The target is the ImmA/IrrE family metallo-endopeptidase from Corynebacterium.

Target sequence: MIELEQLAASWGISIIHHTGGAKGYSWVDERIISLRHGLGEVQARCTLAHELAHHYYGDMPGVNGKRAAFQERRADRWAADRLISTSDYALAERLHGPHLGAIAAELGVTRALAEVWASQQSMRLAAG

Starting minibinder sequence: SIEEKLRIIGRLLVAIDKNIIRMIASIRSSDSGGDDEDIDIKKLLEKLKVLIEIAGNLIKEVIEEASKKNQ

Here is the predicted structure of the unmutated complex.
């Protein structure tokens, strides 16, 4: 968490908080990320990484559904690559077997983000 | 700090303005029948509501902090 907060600060991004709605919001031009109040540590970490991805790519707000879906998938992939290393994933898989929930818990990420990471590895091997 | 919060409020007001501009552009694009840029107005409204909430909360904090300094 603190590493991601330091990264945000180095990019000139202010992190603020809101109630209700989505877990996170980004305003890229204004360099603002908002995180929903009451997120657990794991959820907050993954949400912040996801929102930082939008700033990294300069994602435009209010785009059509196909473009929005692409931006969201790209953000998830960036966050997964940021938070999960190949060596840590391999170790977690060795400890827990192919049980994604247990792997995610070991890595300190959401199951959804671990799934994104694993999916990227399959695509890389297939593209070979 | 009060100064830092005021600076963030200023940035939030810029974000609000840009959000409204995008909503207006979406309405005009829909009226023309073309799809120069397909904007999800529902998402823009949601983000606008969040921006106003955050700005309001920061203003309240600034007022409270200013009142304490005068006591």
């Amino acid at each position: 968490m603190i590493e991601l907060e330091q990264l945000a600060a180095s990019w000139g991004i202010s992190i603020i908080h809101h109630t209700g709605g989505a877990k996170g919001y980004s305003w890229v031009d204004e360099r603002i990320i908002s995180l929903r109040h009451g997120l657990g540590e794991v959820q907050a970490r993954c949400t912040l990484a996801h929102e930082l991805a939008h700033h990294y790519y300069g994602d435009m707000p209010g785009v059509n559904g196909k473009r929005a879906a692409f931006q969201e998938r790209r953000a998830d992939r960036w966050a997964a690559d940021r938070l999960i290393s190949t060596s840590d994933y391999a170790l977690a898989e060795r400890l827990h077997g192919p049980h994604l929930g247990a792997i995610a818990a070991e890595l300190g990420v959401t199951r959804a983000l671990a799934e994104v990471w694993a999916s990227q590895q399959s695509m890389r091997l297939a593209a070979g | 700090s009060i100064e830092e919060k005021l600076r963030i409020i200023g940035r939030l007001l810029v974000a609000i303005d840009k959000n409204i501009i995008r909503m207006i552009a979406s309405i005009r694009s829909s009226d023309s029948g073309g799809d120069d840029e397909d904007i999800d107005i529902k998402k823009l409204l949601e983000k606008l509501k969040v921006l106003i909430e955050i700005a309001g909360n920061l203003i309240k904090e600034v007022i409270e902090e200013a009142s304490k300094k005068n006591q």

All structures and outcomes here are computed from models of the binding interface, not measured.

The first variant puts isoleucine in place of the binder's Lys18. Under this change, predicted affinity falls far below that of the starting design, which remains the template. Lys18, on helix 1, forms salt bridges with the target's Asp29 and Glu30. Isoleucine has no charge to offer this acidic pair, which probably explains why no reliable binding arrangement emerges.

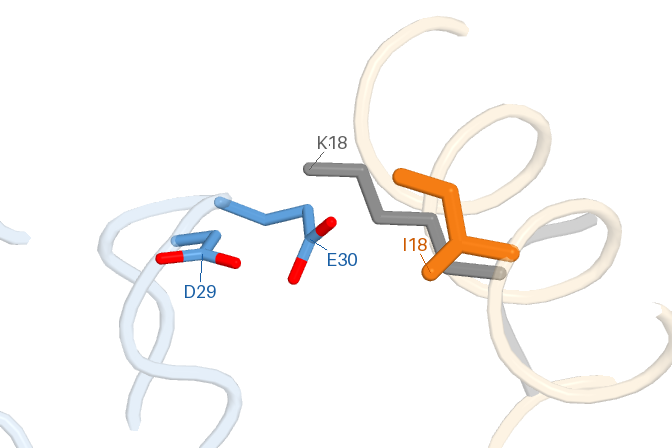
Isoleucine (orange) in place of the binder's Lys18 (gray), with the target's Asp29 and Glu30 in blue. Throughout, dashed lines are the polar contacts of just the one model drawn; only those that persist from model to model count as bonds in the text.

If tyrosine in place of Leu12, aspartate in place of Glu46 and glutamine in place of Lys47 are tested together, the binder should come out far behind the template. Leu12 normally rests against the target's Ile32, Glu46 hydrogen-bonds to its Tyr25, and Lys47 lies along its Tyr25 and Trp27 while bonding to its Ser26 backbone. The variant cannot be placed with confidence, and any of the changes could be responsible.

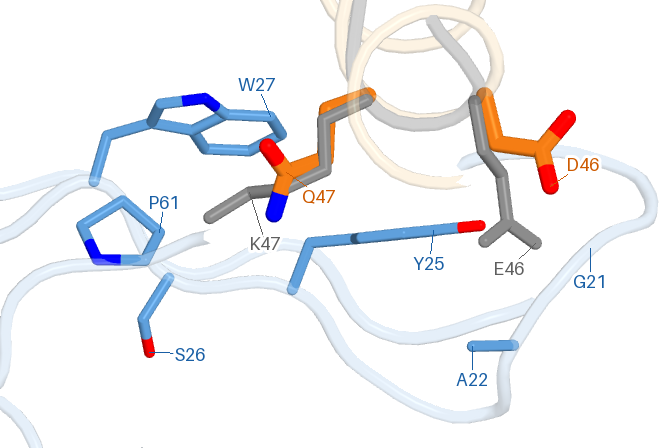
Glutamine in place of Lys47 and aspartate in place of Glu46, near target residues Tyr25, Ser26 and Trp27.

With valine in place of both Arg22 and Lys47, and phenylalanine in place of Leu51, the binder is predicted to hold the target about as firmly. It shifts position, giving up contacts made by Arg22, Glu46 and Lys47. However, Phe51 reaches the target's Tyr25 as well as Trp27, and binder residues Leu12 and Leu58 meet the target's Trp27 and Ile16, respectively. This new hydrophobic packing may offset the losses. The template is kept.

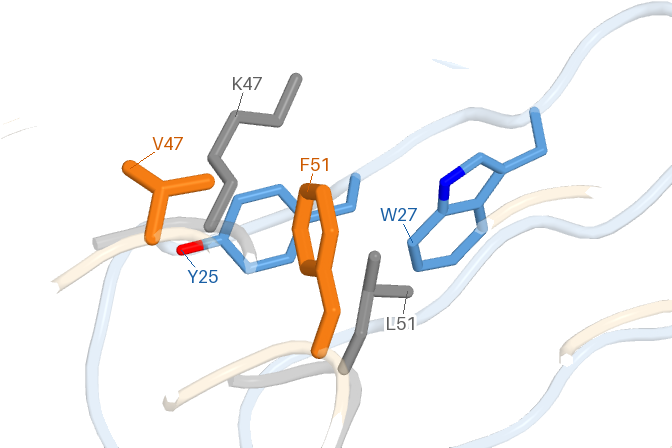
Valine in place of Lys47 and phenylalanine in place of Leu51 beside the target's Tyr25 and Trp27, with the old binder laid onto the new pose.

Under a change to alanine in place of Ser29, the binder's predicted affinity hardly moves. Neither side chain makes a lasting contact with the target from this loop position, so removing the hydroxyl appears to cost the interface nothing. The change is not retained.

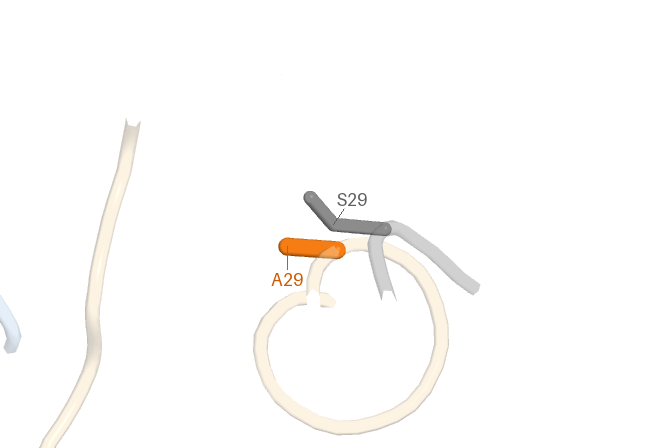
Alanine in place of Ser29, with no target residue near enough to draw.

A binder with glutamine in place of Leu12, arginine in place of Glu46 and valine in place of Glu53 should finish far behind the template. A polar group replaces the leucine that meets the target's Ile32, the charge beside its Tyr25 is reversed, and valine's side chain cannot reproduce the hydrogen bonds to its Thr19. Each is a plausible cost, but no dependable complex emerges to help distinguish them.

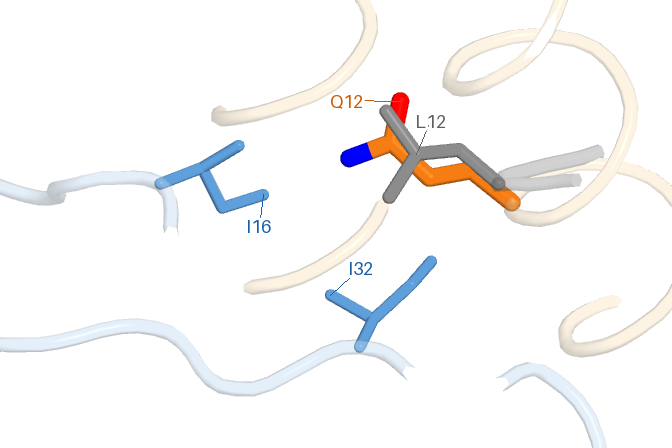
Glutamine in place of Leu12, near the target's Ile16 and Ile32.

With threonine in place of Ala15, the binder is expected to hold the target far less firmly. The methyl group of this helix 1 alanine fits against the target's Trp27 and Glu30. Threonine is larger, branched and polar, and the variant has no convincing bound position. The likely inference is that this site has little room to spare.

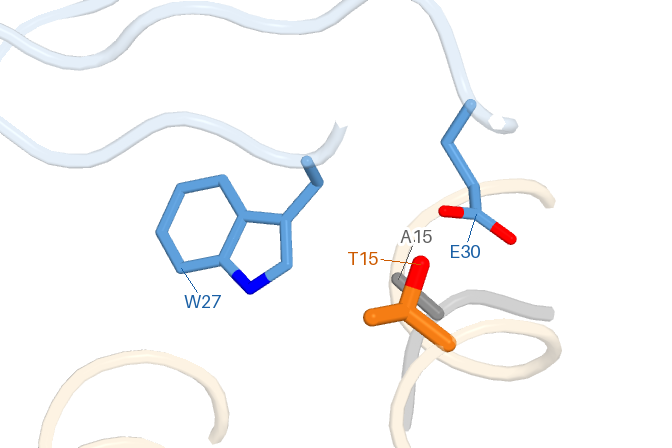
Threonine in place of Ala15, beside the target's Trp27 and Glu30.

Under a change to tyrosine in place of Ile54, the binder's computed affinity stays about the same. Isoleucine, on helix 2, touches the target's Ile16 and His18, whereas tyrosine keeps only Ile16. The site seems to accommodate a large ring without profiting from it, and the template stands.

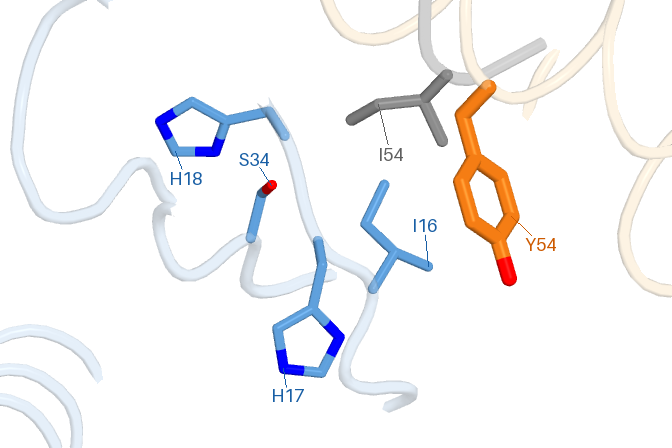
Tyrosine in place of Ile54, with target residues Ile16, His17, His18 and Ser34.

If arginine in place of Leu12 is tested with valine in place of both Ala15 and Leu51, the binder should trail the template by a wide margin. Its placement is uncertain, so explanations are tentative. Arginine brings charge to the target's hydrophobic Ile32, Val15 may crowd the target's Trp27, and Val51 may be too short to reach that ring as leucine does.

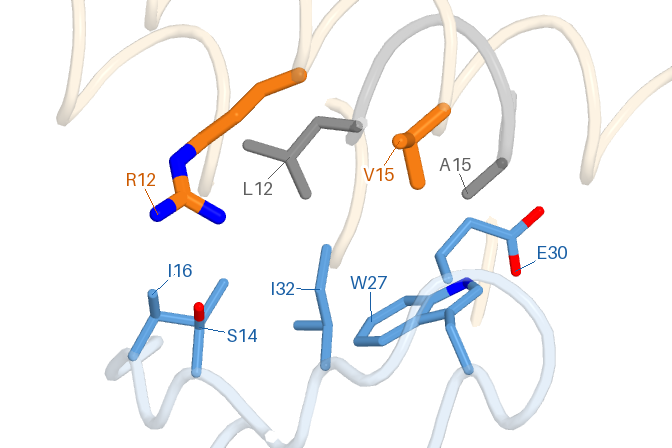
Valine in place of Ala15 and arginine in place of Leu12, near the target's Ile16, Trp27, Glu30 and Ile32.

With threonine in place of Ile39, leucine in place of Glu46 and aspartate in place of Glu53, the binder is predicted to hold less firmly. Its loop residue 39 loses touch with the target's Gly62. Leu46 only grazes the target's Tyr25, without a hydrogen bond, and the shorter Asp53 no longer engages the target's His18 or Thr19. The cost cannot be divided among these losses.

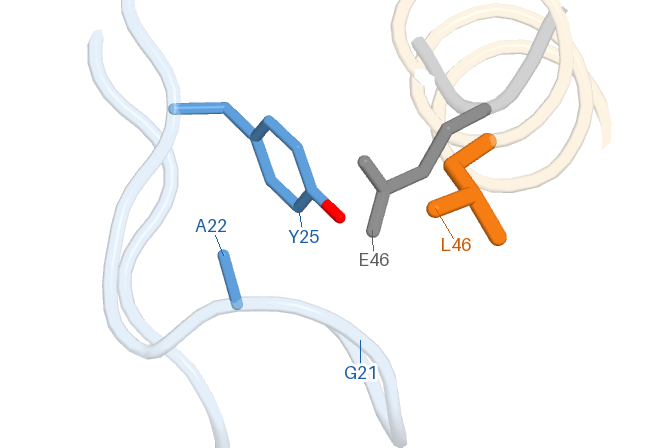
Leucine in place of Glu46, near the target's Gly21, Ala22 and Tyr25.

Under a single change, threonine in place of Glu46, the binder's predicted affinity moves downward. Glutamate extends from helix 2 to lie against the target's Tyr25 and hydrogen-bond to it, while threonine scarcely reaches it. Since threonine can also form hydrogen bonds, the result suggests that length matters here as well as polarity.

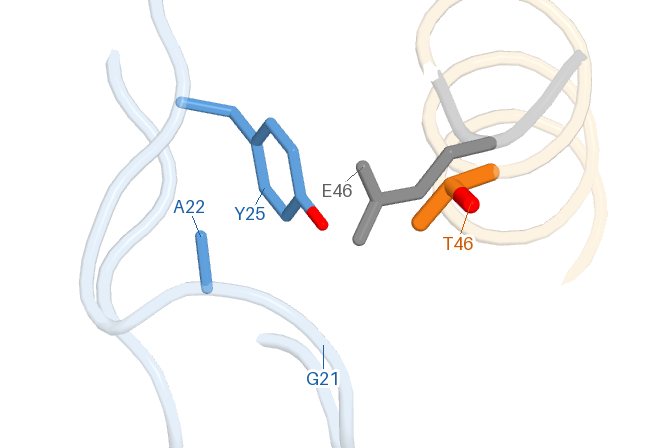
Threonine in place of Glu46, near the target's Gly21, Ala22 and Tyr25.

If arginine in place of Lys47 is tested, the binder should come out far ahead of the template. Arginine preserves lysine's packing against the target's Tyr25 and Trp27 and the hydrogen bond to its Ser26 backbone, and also reaches its Pro61. Elsewhere, the binder's Arg22 transfers its packing from the target's Pro61 to Met60, and the binder's Asp40 gains a backbone hydrogen bond with the target's Gly62 and contact with its Asn64. The broad, flat guanidinium group probably helps by spanning the target's aromatic strand and the neighboring loop. This variant becomes the template.

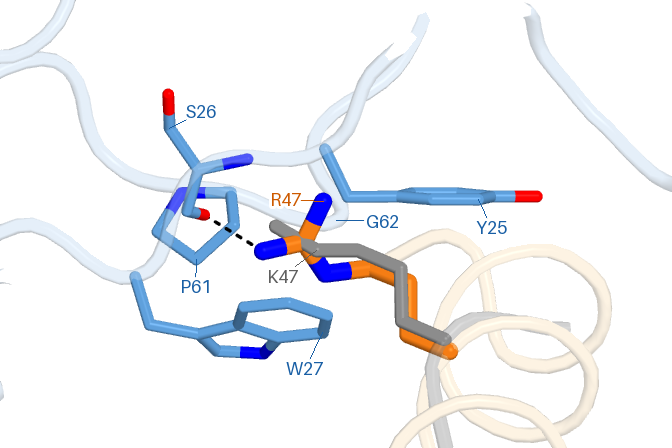
Arginine in place of Lys47, with target residues Tyr25, Ser26, Trp27, Pro61 and Gly62.

With glutamine in place of Ile8, arginine in place of Lys18 and serine in place of Ile54, the binder's modelled grip is far weaker. Gln8 turns a packing contact with the target's Ser14 into a hydrogen bond. However, Arg18 pairs with the target's Glu30 but not Asp29, and little Ser54 merely brushes the target's Ile16 and His17. The binder's Arg11 also loses its bond to the target's Glu30 backbone and its contact with Ile32 there. Together, the losses apparently outweigh the gains.

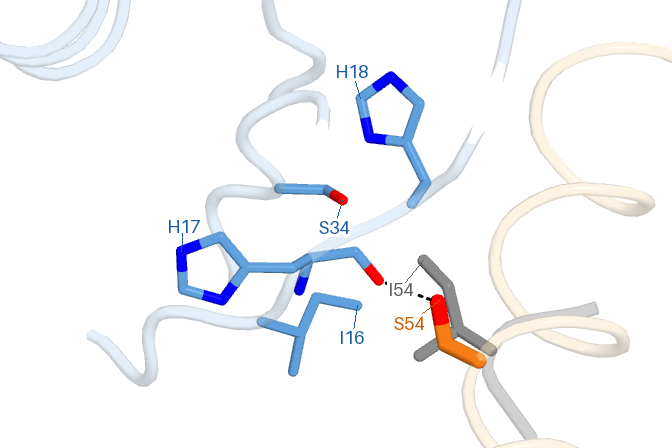
Serine in place of Ile54, with target residues Ile16, His17, His18 and Ser34.

Under the combination of lysine in place of Val14, tyrosine in place of Arg22 and serine in place of Glu53, the binder's expected affinity is essentially unchanged. Lys14 has only faint contact with the target's Glu30. Tyr22 leans on the target's Pro61 instead of bonding to its backbone, and Ser53 lets go of the target's His18 and Thr19. The contacts do not explain why these losses cost so little. The template is kept.

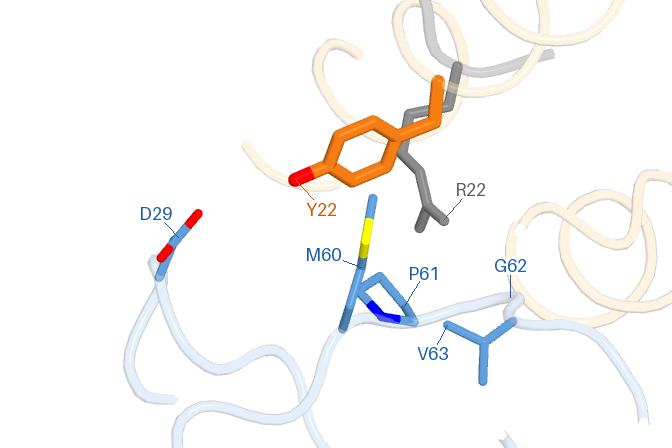
Tyrosine in place of Arg22, near the target's Met60, Pro61 and Gly62.

A binder with threonine in place of Val14 should come out level with the template. These side chains have nearly the same branched shape, and both rest against the target's Glu30. The hydroxyl seems to add nothing, and valine stays.

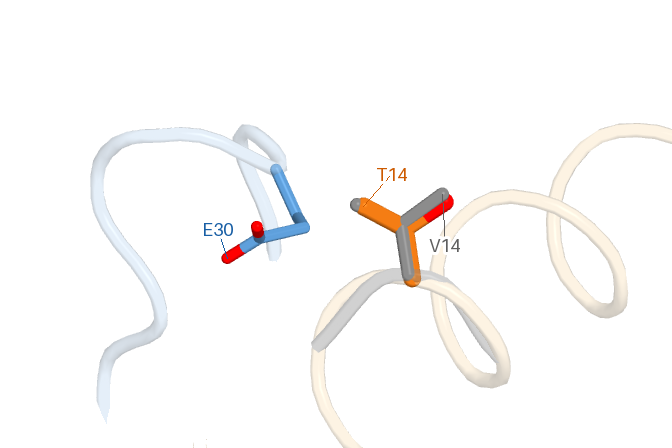
Threonine in place of Val14, beside the target's Glu30.

With glutamate in place of Lys43, leucine in place of Ile54 and aspartate in place of Glu65, the binder is predicted to hold the target more firmly. Leu54 keeps the contacts with the target's Ile16 and His18 and adds its Trp27 and Ser34, while the binder's Leu12 now meets that same Ile16. Glu43 remains against the target's Gly62 but lacks lysine's hydrogen bond to the target's Val63 backbone, and binder position 65 makes no regular contact in either form. Leucine's different branching may fill the site better, although no variant isolates it. All three changes enter the template.

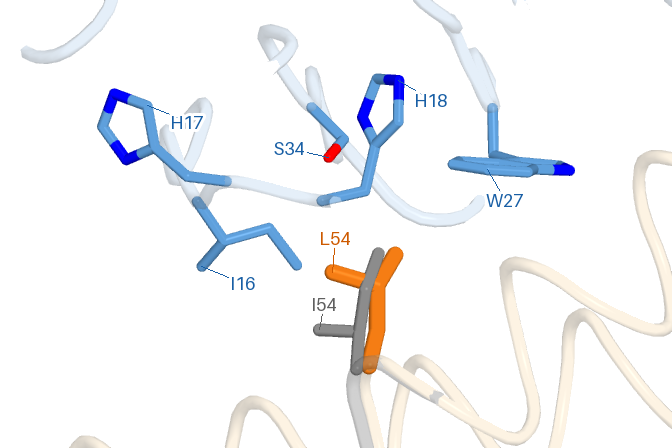
Leucine in place of Ile54, with target residues Ile16, His18, Trp27 and Ser34.

Under the combination of threonine in place of Val14, serine in place of Asp17 and asparagine in place of Asp40, the binder's computed affinity holds about steady. Thr14 still meets the target's Glu30, and binder position 17 remains unengaged. Asn40 touches the target's Asn64 and keeps the hydrogen bond with its Gly62. That bond joins two backbones, which may explain the tolerance for a different side chain. These changes are not retained.

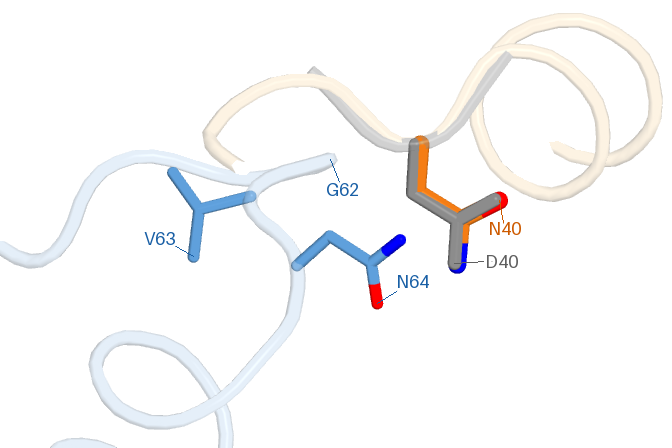
Asparagine in place of Asp40, with the target's Gly62, Val63 and Asn64.

The best design therefore has arginine in place of Lys47, glutamate in place of Lys43, leucine in place of Ile54 and aspartate in place of Glu65. Its interface is modelled with confidence, and it is predicted to bind far better than the starting design.

Final sequence: SIEEKLRIIGRLLVAIDKNIIRMIASIRSSDSGGDDEDIDIKELLERLKVLIELAGNLIKEVIEDASKKNQ

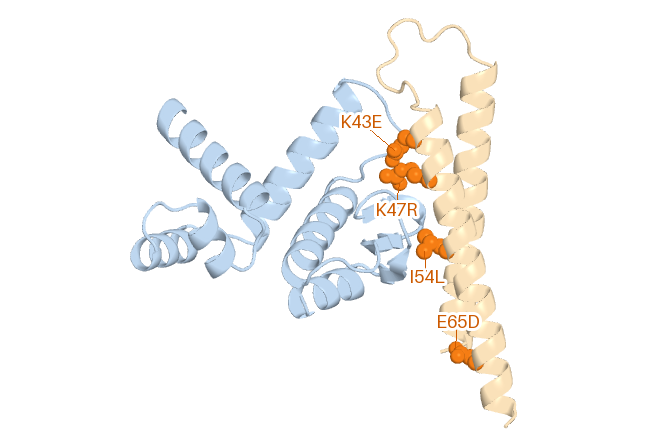
The final complex, with the target in pale blue, the binder in pale orange and side chains that differ from the start as orange spheres.

The predictions favor a binder that covers the target's strand residues Ile16, Tyr25, Trp27 and Ile32 and reaches its loop from Met60 to Asn64. On the binder's helix 2, the clearest preference is for arginine at 47, which combines aromatic packing, a backbone hydrogen bond and loop contact. Glutamate at 46 supplies a long hydrogen-bonding side chain, while 51 and 54 appear to want substantial hydrophobic ones, with leucine at both in the best design. On helix 1, the predictions favor a small alanine at 15, lysine at 18 opposite the target's Asp29 and Glu30, and, less certainly, leucine at 12. Binder positions 14, 22, 29 and 53 tolerate at least some changes.

The changes to avoid in the binder are branching at 15, loss of positive charge at 18 and shortening at 46. Polar or charged residues at 12 and a small polar residue at 54 also look unfavorable, though that evidence comes only from combined changes.